Reshaping a minibinder against a siderophore-interacting protein

This site on a siderophore-interacting protein poses a problem of mixed chemistry. Hydrophobic side chains lie among charged and polar groups, on both helices and loops, so a binder has to cover the greasy surface without stripping water from polar atoms that it cannot pair.

The target sequence is: MIDKETLAMDEKTFKKTEGVLYNYKDLEVEIKAVELAIKELEIDYKGGRGIGYEERTGETYRINRPIEDEIIYKEKYIEKLELEIEKKKILKEKIENAIRILDDRESEIIKLRYFIKPKKSWVAIGMEVKMDKDYCSLICKEQIIPKLANILWNY

The starting design, a minibinder of 66 residues, is: QPSITDEEFEAFKARYAEEQKVVYALQDEAQETDDPEERERLHKEISRRSKELFKEIREVRKALAQ

Predicted complex (target, then binder):
């Protein structure tokens, strides 16, 4: 159903929504990439612990402080990466939840236009969903995207 | 361009919903016909109605922005 808020959506919000949808398939790969980066850091940390920390006894706190600072920095960096993963996971879930308001035909339009790369033309999409290309483009831009944007950004 | 009242906006919503039903019926008919000329006629009609809807949406959008 079309409403005043849907019609009043500005071009910036429309483009933001398209961008989020277009990059949706990249989220899983990006999450995995950050998870692997954390694993590499954790391996280096454990592997490095035994190498440089023996028998430097007699040293002042001054020498030990550089080692402590390195450990603290690494832990904060891992926390930053973990936060990045959580933000991406939440965005992924928000997109998946928003798509649930679409019927089967609307969902297929979004999949073909935004989730497959390269994106299909409106002619190709219309042929696959058995809908006129001009109407397909109309409802995507004037109904589907605005409905998704409302769910994504107004809650 | 005059602003739009709540009553006028509700009328627009009703027209949009009815036109959408008409377009879906035309698409179903286009899928079922075996005659290529009739199918082309149906697609041309759907396209015309779609373009008219887009124009009306733009006018309503302008009225809401005032």
């Amino acid at each position: 159903m079309i409403d005043k808020e849907t019609l009043a959506m500005d071009e910036k919000t429309f483009k933001k929504t398209e961008g989020v949808l277009y990059n949706y398939k990249d989220l899983e790969v990006e999450i995995k990439a950050v998870e692997l980066a954390i694993k590499e850091l954790e391996i280096d940390y454990k592997g490095g612990r035994g190498i440089g920390y023996e028998e430097r006894t007699g040293e002042t706190y001054r020498i030990n402080r550089p080692i402590e600072d390195e450990i603290i920095y690494k832990e904060k960096y891992i926390e930053k990466l973990e936060l990045e993963i959580e933000k991406k996971k939440i965005l992924k879930e928000k997109i998946e939840n928003a798509i649930r308001i679409l019927d089967d035909r609307e969902s297929e339009i979004i999949k073909l236009r935004y989730f497959i790369k390269p994106k299909k033309s409106w002619v190709a999409i219309g042929m696959e969903v058995k809908m006129d290309k001009d109407y397909c483009s109309l409802i995507c831009k004037e109904q589907i995207i605005p409905k998704l944007a409302n769910i994504l950004w107004n809650y | 361009q005059p602003s739009i009242t709540d009553e006028e906006f509700e009328a627009f919503k009703a027209r949009y919903a009815e036109e959408q039903k008409v377009v879906y019926a035309l698409q179903d008919e286009a899928q079922e016909t075996d005659d290529p000329e009739e199918r082309e006629r149906l697609h041309k009609e759907i396209s015309r109605r779609s373009k008219e809807l887009f124009k009306e949406i733009r006018e309503v959008r302008k009225a809401l922005a005032q």

All structures here are predicted, and each effect on binding is judged by scoring the modelled interface, with nothing measured.

The binder lays two helices across the site. At one end they meet the target's N-terminal segment, including Lys4 and Leu7. In the middle they cross the target helix bearing Asp134, Tyr135, Leu138, Glu142 and Gln143, and at the other end they reach the target loop of Lys130, Met131 and Asp132. Each mutant is made from the running best, initially the starting design, and compared with it.

1. His43Tyr and Ser50Trp, both in the binder's second helix, give a mutant that underperforms badly in silico. In the starting design, His43 only grazes target Asp132, while Ser50 sits against target Asp134 and Tyr135. The mutant cannot be placed reliably, so its contacts are unknown. An indole may be too bulky for the space a serine occupies, but the two edits cannot be judged separately. Neither is kept.

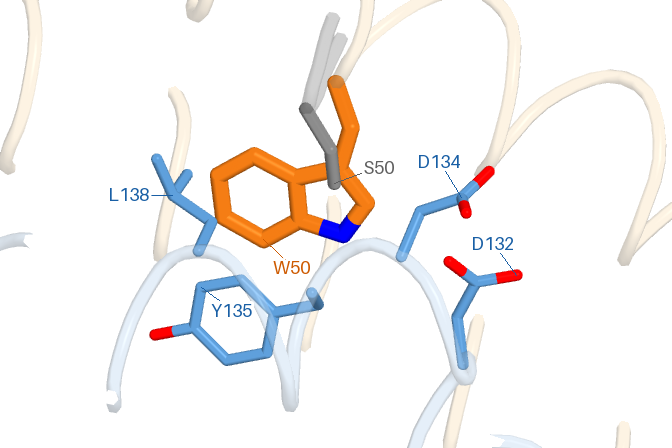
Ser50Trp is shown with the old side chain in gray, the new one in orange, and target Asp132, Asp134, Tyr135 and Leu138 in blue. In every panel, a dashed line is a polar contact in that particular model; the text goes by what most predictions agree on, which may be fewer bonds.

2. Gln20Met in the first helix and Lys51Pro in the second leave the score about level. Binder Gln20 hydrogen-bonds to target Tyr135 and Gln143, whereas methionine packs against Tyr135 and Ile139. Position 51 gives up only a marginal contact with target Asp134. Among other shifts, binder Phe12 gains contact with target Ile2, and binder Ser47 loses its hydrogen bond to Asp134. New packing may offset the lost polar bonds and any strain that proline puts on the helix. The running best stays the same.

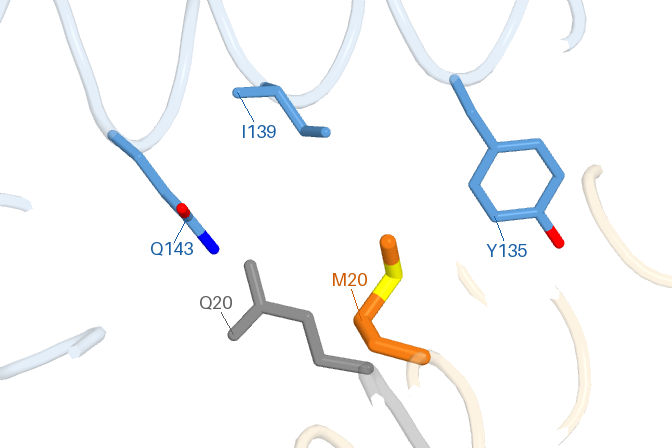
Gln20Met is shown with target Tyr135, Ile139 and Gln143.

3. Lys13Leu with Ile46Gly is strongly disfavored by the calculation. Before the edits, Lys13 in the binder's first helix rests on target Met1, and Ile46 in the second rests on target Asp132. Afterward, no dependable complex emerges. Glycine removes a packing side chain and tends to loosen helices, which makes it a plausible cause, though this pair does not isolate it.

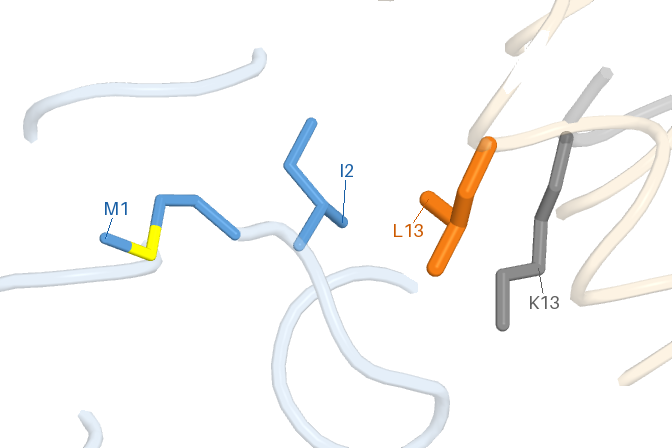
Lys13Leu appears beside target Met1 and Ile2.

4. The Ser47Asn mutant is predicted to bind more weakly. From the binder's second helix, Ser47 both touches and hydrogen-bonds to target Asp134, and with asparagine the binding mode becomes uncertain. An amide can also donate a hydrogen bond, but it is larger and holds its donor farther from the backbone. The short hydroxyl probably fits the distance to this carboxylate better.

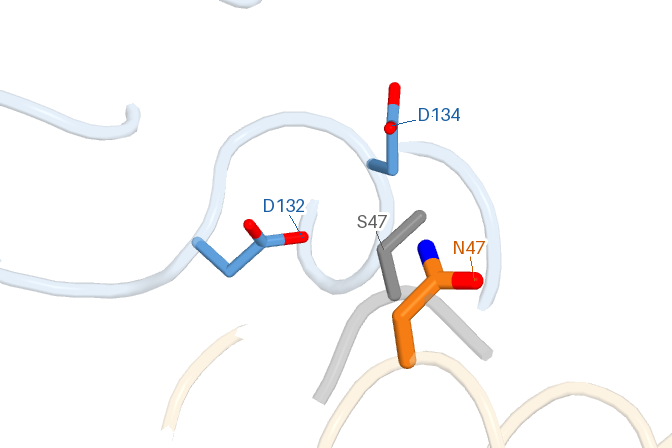
Ser47Asn is drawn with target Asp132 and Asp134.

5. Combining Phe12Arg and Ser50Phe yields a mutant that is far inferior by the score. Binder Phe12, in the first helix, lies at the fringe of target Ile2 and Leu7, and binder Ser50 lies against target Asp134 and Tyr135. The new side chains have no trustworthy placement. Both mutants with an aromatic ring at position 50 fare poorly, which suggests crowding, although each carries a second edit. Here that edit also puts a charge near hydrophobic residues.

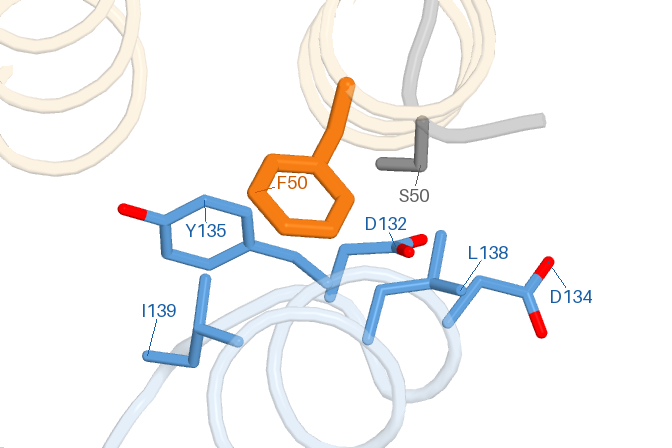
Ser50Phe is shown among target Asp132, Asp134, Tyr135, Leu138 and Ile139.

6. With Phe9Lys and Lys51Gly, the design underperforms in silico. Phe9, early in the binder's first helix, spreads its ring over target Asp3, Lys4 and Leu7, while binder Lys51 hardly reaches target Asp134. The prediction does not settle on an arrangement for the mutant. Trading a broad nonpolar face for a positive charge near target Lys4 could be costly, as could a glycine within the second helix.

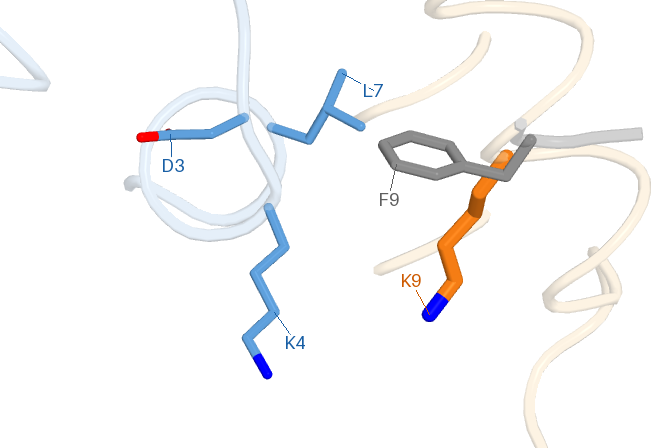
Phe9Lys appears with target Asp3, Lys4 and Leu7.

7. Lys13Ile is about neutral in the calculation. The binder's lysine leans on target Met1, and isoleucine leans on neighboring Ile2 instead. One modest contact seems to substitute for another, implying that the positive charge at position 13 contributes little. The edit is not carried forward.

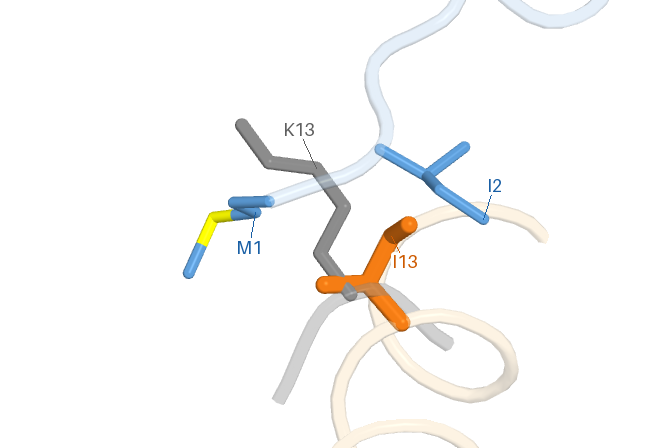
Lys13Ile is drawn beside target Met1 and Ile2.

8. The Gln31Phe mutant outperforms the running best in silico. Late in the binder's first helix, Gln31 contacts only target Lys130, whereas phenylalanine covers both Lys130 and Met131. A flat ring suits the hydrocarbon stem of lysine and the nonpolar side chain of methionine, which may explain the gain. The effect also spreads: binder His43 now packs against and hydrogen-bonds to target Asp132, and binder Phe12 settles on target Ile2. This mutant becomes the running best.

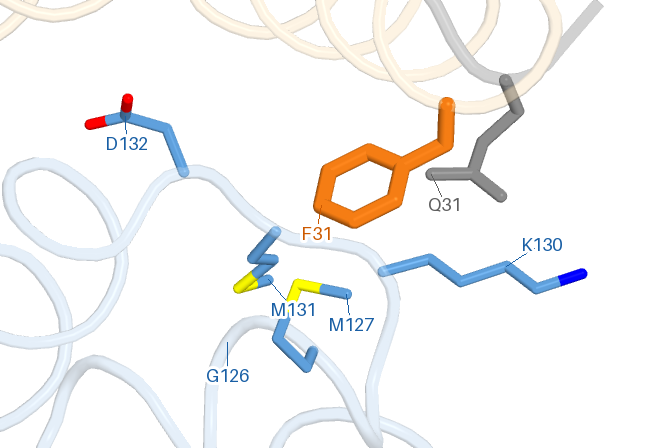
Gln31Phe is shown with target Gly126, Met127, Lys130, Met131 and Asp132.

9. Ser47Asn, now made in the design carrying Phe31, is strongly disfavored by the calculation. The binder's serine still hydrogen-bonds to target Asp134 in the running best, and replacing it again leaves the complex poorly defined. A loss from the same single edit in two backgrounds strengthens the inference that size and geometry matter here as well as polarity.

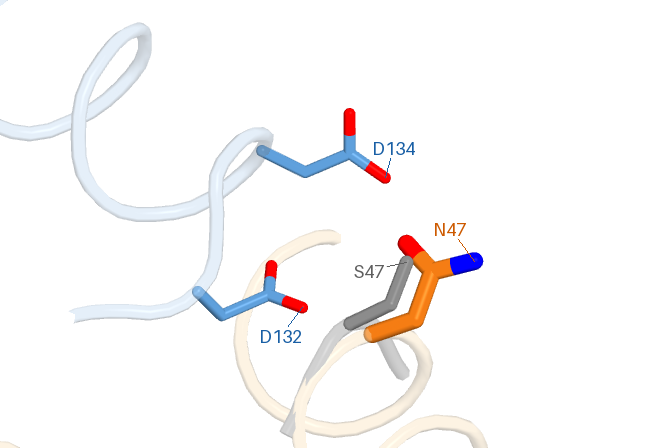
Ser47Asn appears next to target Asp132 and Asp134.

10. Phe9Asn together with Phe12Tyr is inferior by the score. Where binder Phe9 covers target Asp3, Lys4 and Leu7, asparagine reaches only Asp3, while binder Tyr12 keeps the contact with target Ile2. The whole binder shifts. Its Tyr16 and Gln20 lose their hydrogen bonds to target Gln143, and its Tyr16 and Tyr24 find new ones to target Glu106 and Asp103, respectively. The ring at position 9 may help hold the helix in register, though the added hydroxyl at position 12 could also contribute to the shift.

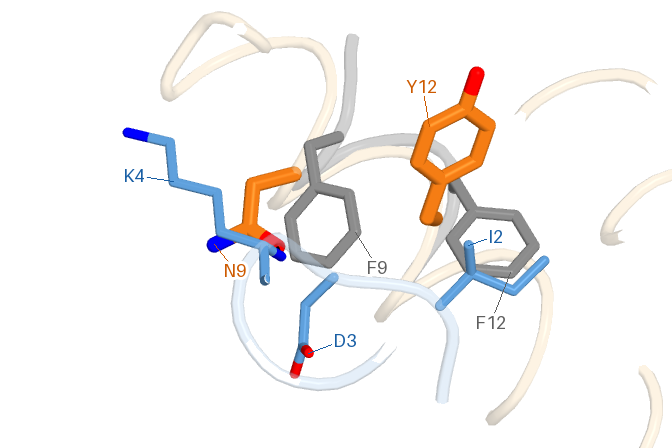
Phe9Asn and Phe12Tyr are shown with target Ile2, Asp3 and Lys4, with the old binder laid onto the new pose.

11. With Arg61Glu, the design is predicted to bind more weakly. Arg61, near the end of the binder's second helix, forms a salt bridge with target Glu142 and a hydrogen bond to the backbone of target Leu7. Glutamate still touches Leu7 but makes neither bond, and it brings a negative charge close to Glu142. Binder Ser47 also loses its packing against target Asp134. Turning an attraction into a repulsion is the likeliest explanation.

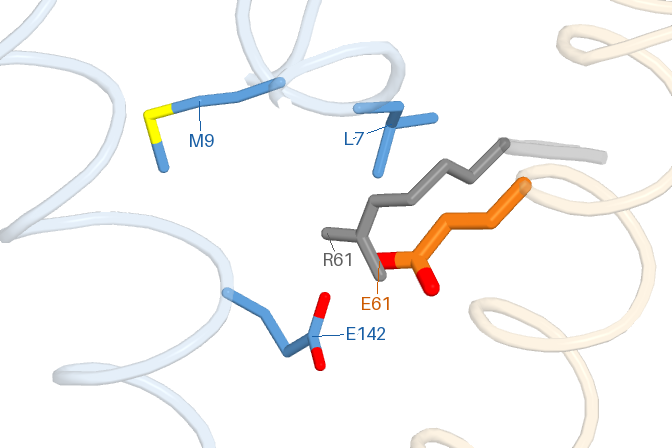
Arg61Glu is drawn with target Leu7, Met9 and Glu142.

12. Glu37Ala performs on a par with the running best in silico. At this position in the binder's second helix, neither glutamate nor alanine makes a lasting contact with the target. Alanine is comfortable in helices, so the edit presumably disturbs neither fold nor interface. It is not retained.

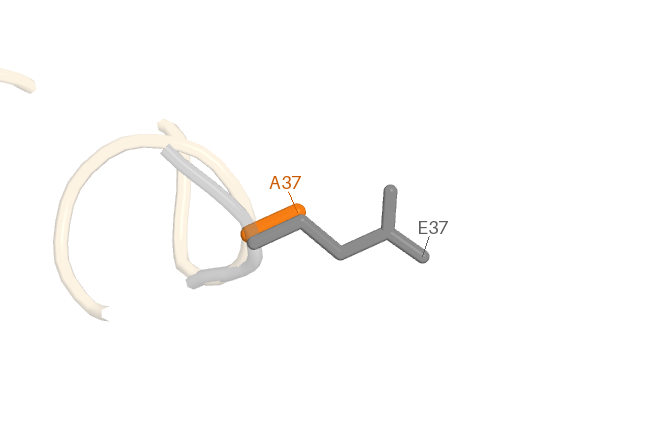
Glu37Ala is shown with no target residue close enough to be drawn.

13. The pair Lys13Glu and Arg61Leu underperforms by a wide margin in silico. In the running best, binder Lys13 merely brushes target Ile2, while binder Arg61 bonds to target Glu142 and the Leu7 backbone. The mutant's position on the target is unresolved. Leucine can supply neither of arginine's polar interactions, a likely source of the loss, but the charge reversal at position 13 may add to it.

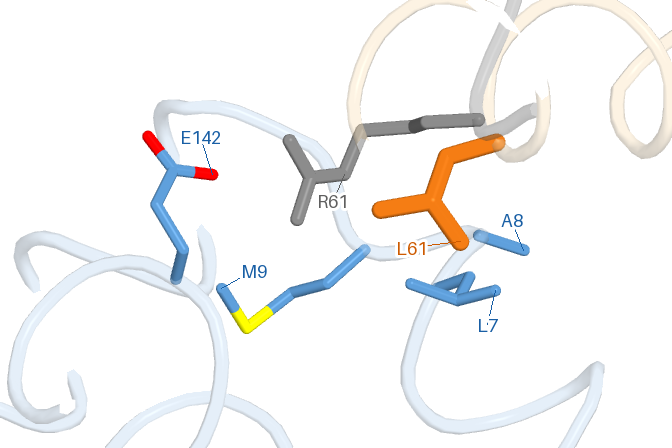
Arg61Leu is shown with target Leu7, Ala8, Met9 and Glu142, with the mutant laid onto the earlier design's pose.

14. His43Tyr and Ser47Gly produce a mutant predicted to bind far more weakly. Binder His43 and Ser47 sit one helical turn apart and hydrogen-bond to target Asp132 and Asp134, respectively. With both replaced, the model finds no convincing fit. Glycine has no hydroxyl to offer, and tyrosine carries its donor much farther out than histidine, so both carboxylates may lose these partners.

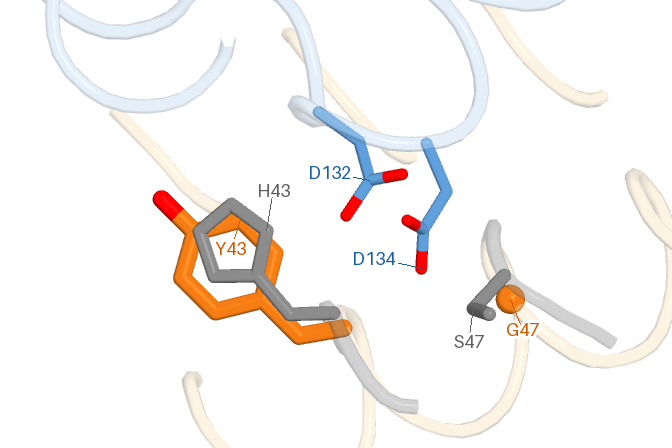
Ser47Gly and His43Tyr appear with target Asp132 and Asp134.

15. Gln27Phe plus Arg61Lys is heavily disfavored by the calculation. Gln27, in the binder's first helix, lies against target Met131 and hydrogen-bonds to the backbone of target Asp132, a bond that a phenyl ring cannot make. Lysine at binder position 61 retains the charge but may be unable to span target Glu142 and the Leu7 backbone as arginine's branched tip does. The mutant's structure is too uncertain to test either idea.

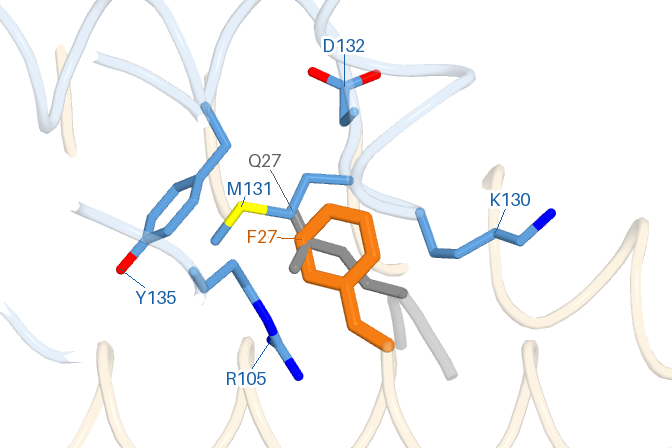
Gln27Phe is drawn among target Arg105, Lys130, Met131, Asp132 and Tyr135.

16. A mutant carrying Phe9Asn and Arg61Val is greatly inferior by the score. Binder Phe9 and Arg61 approach target Leu7 from different helices, one by packing and the other by a hydrogen bond to its backbone. No reliable contacts can be read for their replacements. Shortening both, and removing the charge that pairs with target Glu142, probably leaves this end of the interface poorly anchored.

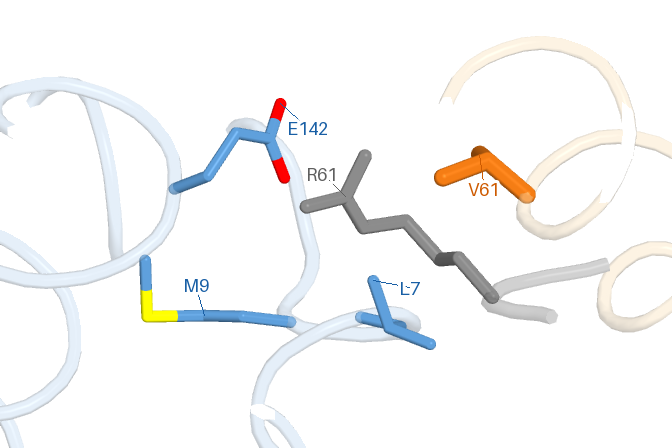
Arg61Val appears beside target Leu7, Met9 and Glu142.

17. Gln27Trp underperforms in silico. In place of glutamine's contact with target Met131 and bond to the Asp132 backbone, tryptophan touches target Arg105, Val129, Met131, Tyr135 and Ile139 and bonds to the Val129 backbone. Binder Tyr24 also gains contacts with target Asp103 and Glu106. However, binder Phe31 leaves target Met131, binder Phe12 leaves target Ile2, and binder Gln20 loses its bond to target Tyr135. The large ring seems to win its contacts at the expense of more useful ones, so touching more of the target need not help.

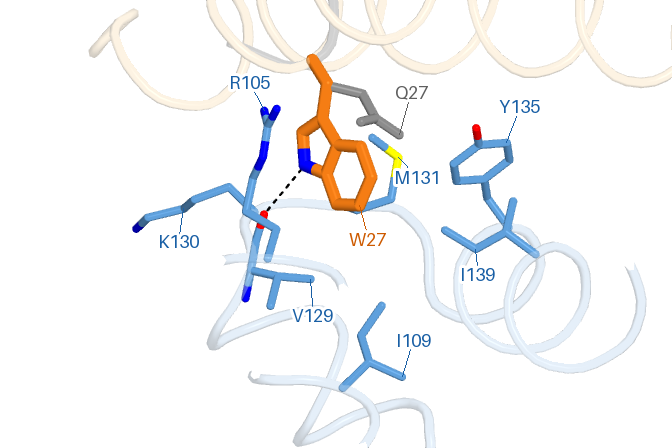
Gln27Trp is shown with target Arg105, Val129, Met131, Tyr135 and their neighbors, with the old binder laid onto the new pose.

18. With Tyr24Gln and Gln27Asn, the design is predicted to bind far more tightly. In the binder's first helix, Tyr24 rests on target Arg105, Met131 and Tyr135, whereas Gln24 concentrates on Tyr135, both packing and hydrogen-bonding there. Binder Asn27 keeps the contact with target Met131 and the bond to the Asp132 backbone, and it adds a bond to the Lys130 backbone and packing against Tyr135. Elsewhere, binder Ile46 and Val60 gain contacts with target Tyr135 and Leu7, respectively, while binder Gln20 and Ser50 release Tyr135 and binder Phe12 releases Ile2. The smaller amides may let the helix sit more snugly against the target loop, though neither edit can be credited alone. Both are kept.

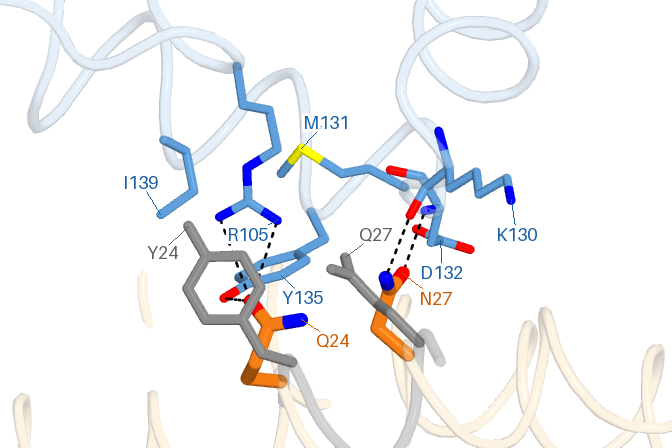
Gln27Asn and Tyr24Gln are drawn with target Arg105, Lys130, Met131, Asp132, Tyr135 and Ile139.

The best design overall carries Tyr24Gln, Gln27Asn and Gln31Phe. It is far superior to the starting design by the score, and its interface is predicted with confidence.

Its sequence is: QPSITDEEFEAFKARYAEEQKVVQALNDEAFETDDPEERERLHKEISRRSKELFKEIREVRKALAQ

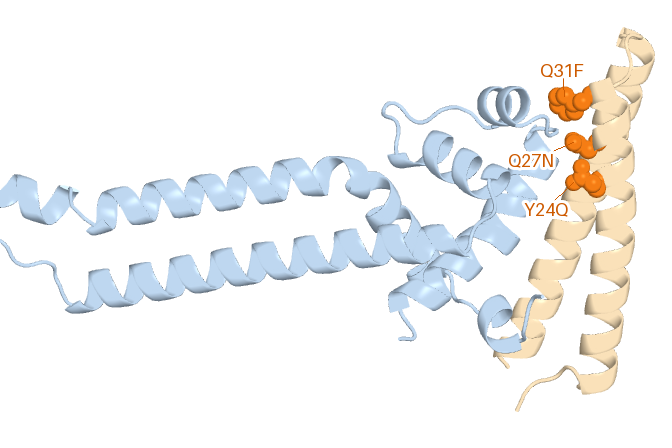
The whole final complex is shown with the target in pale blue, the binder in pale orange, and the side chains that differ from the start as orange spheres.

Around the target's Lys130 to Asp132 loop and Tyr135, the predictions favor a ring beside compact polar groups. Phenylalanine at binder position 31 covers target Lys130 and Met131, while asparagine at 27 and glutamine at 24, favored as a pair, hydrogen-bond to the loop backbone and to Tyr135. Opposite target Asp132 and Asp134, the preferred design has histidine at 43 and serine at 47 as hydrogen-bond partners, isoleucine at 46 for packing, and a small residue at 50. Of those four positions, only 47 is tested alone.

At the other end, the calculations favor arginine at binder position 61, linking target Glu142 and the Leu7 backbone, and paired edits suggest keeping phenylalanine at 9. The binder's Asp6 pairs with target Lys4, its Tyr16 and Gln20 bond to target Gln143, and its Leu53, Phe54 and Ile57 cover target Leu138 and Glu142, although no mutant isolates their contributions. The predictions argue against a negative charge at 61, asparagine at 47 and tryptophan at 27. Less directly, they also disfavor phenylalanine at 27, tyrosine at 43, aromatic rings at 50, polar residues at 9, other replacements for Arg61, and glycine in the second helix.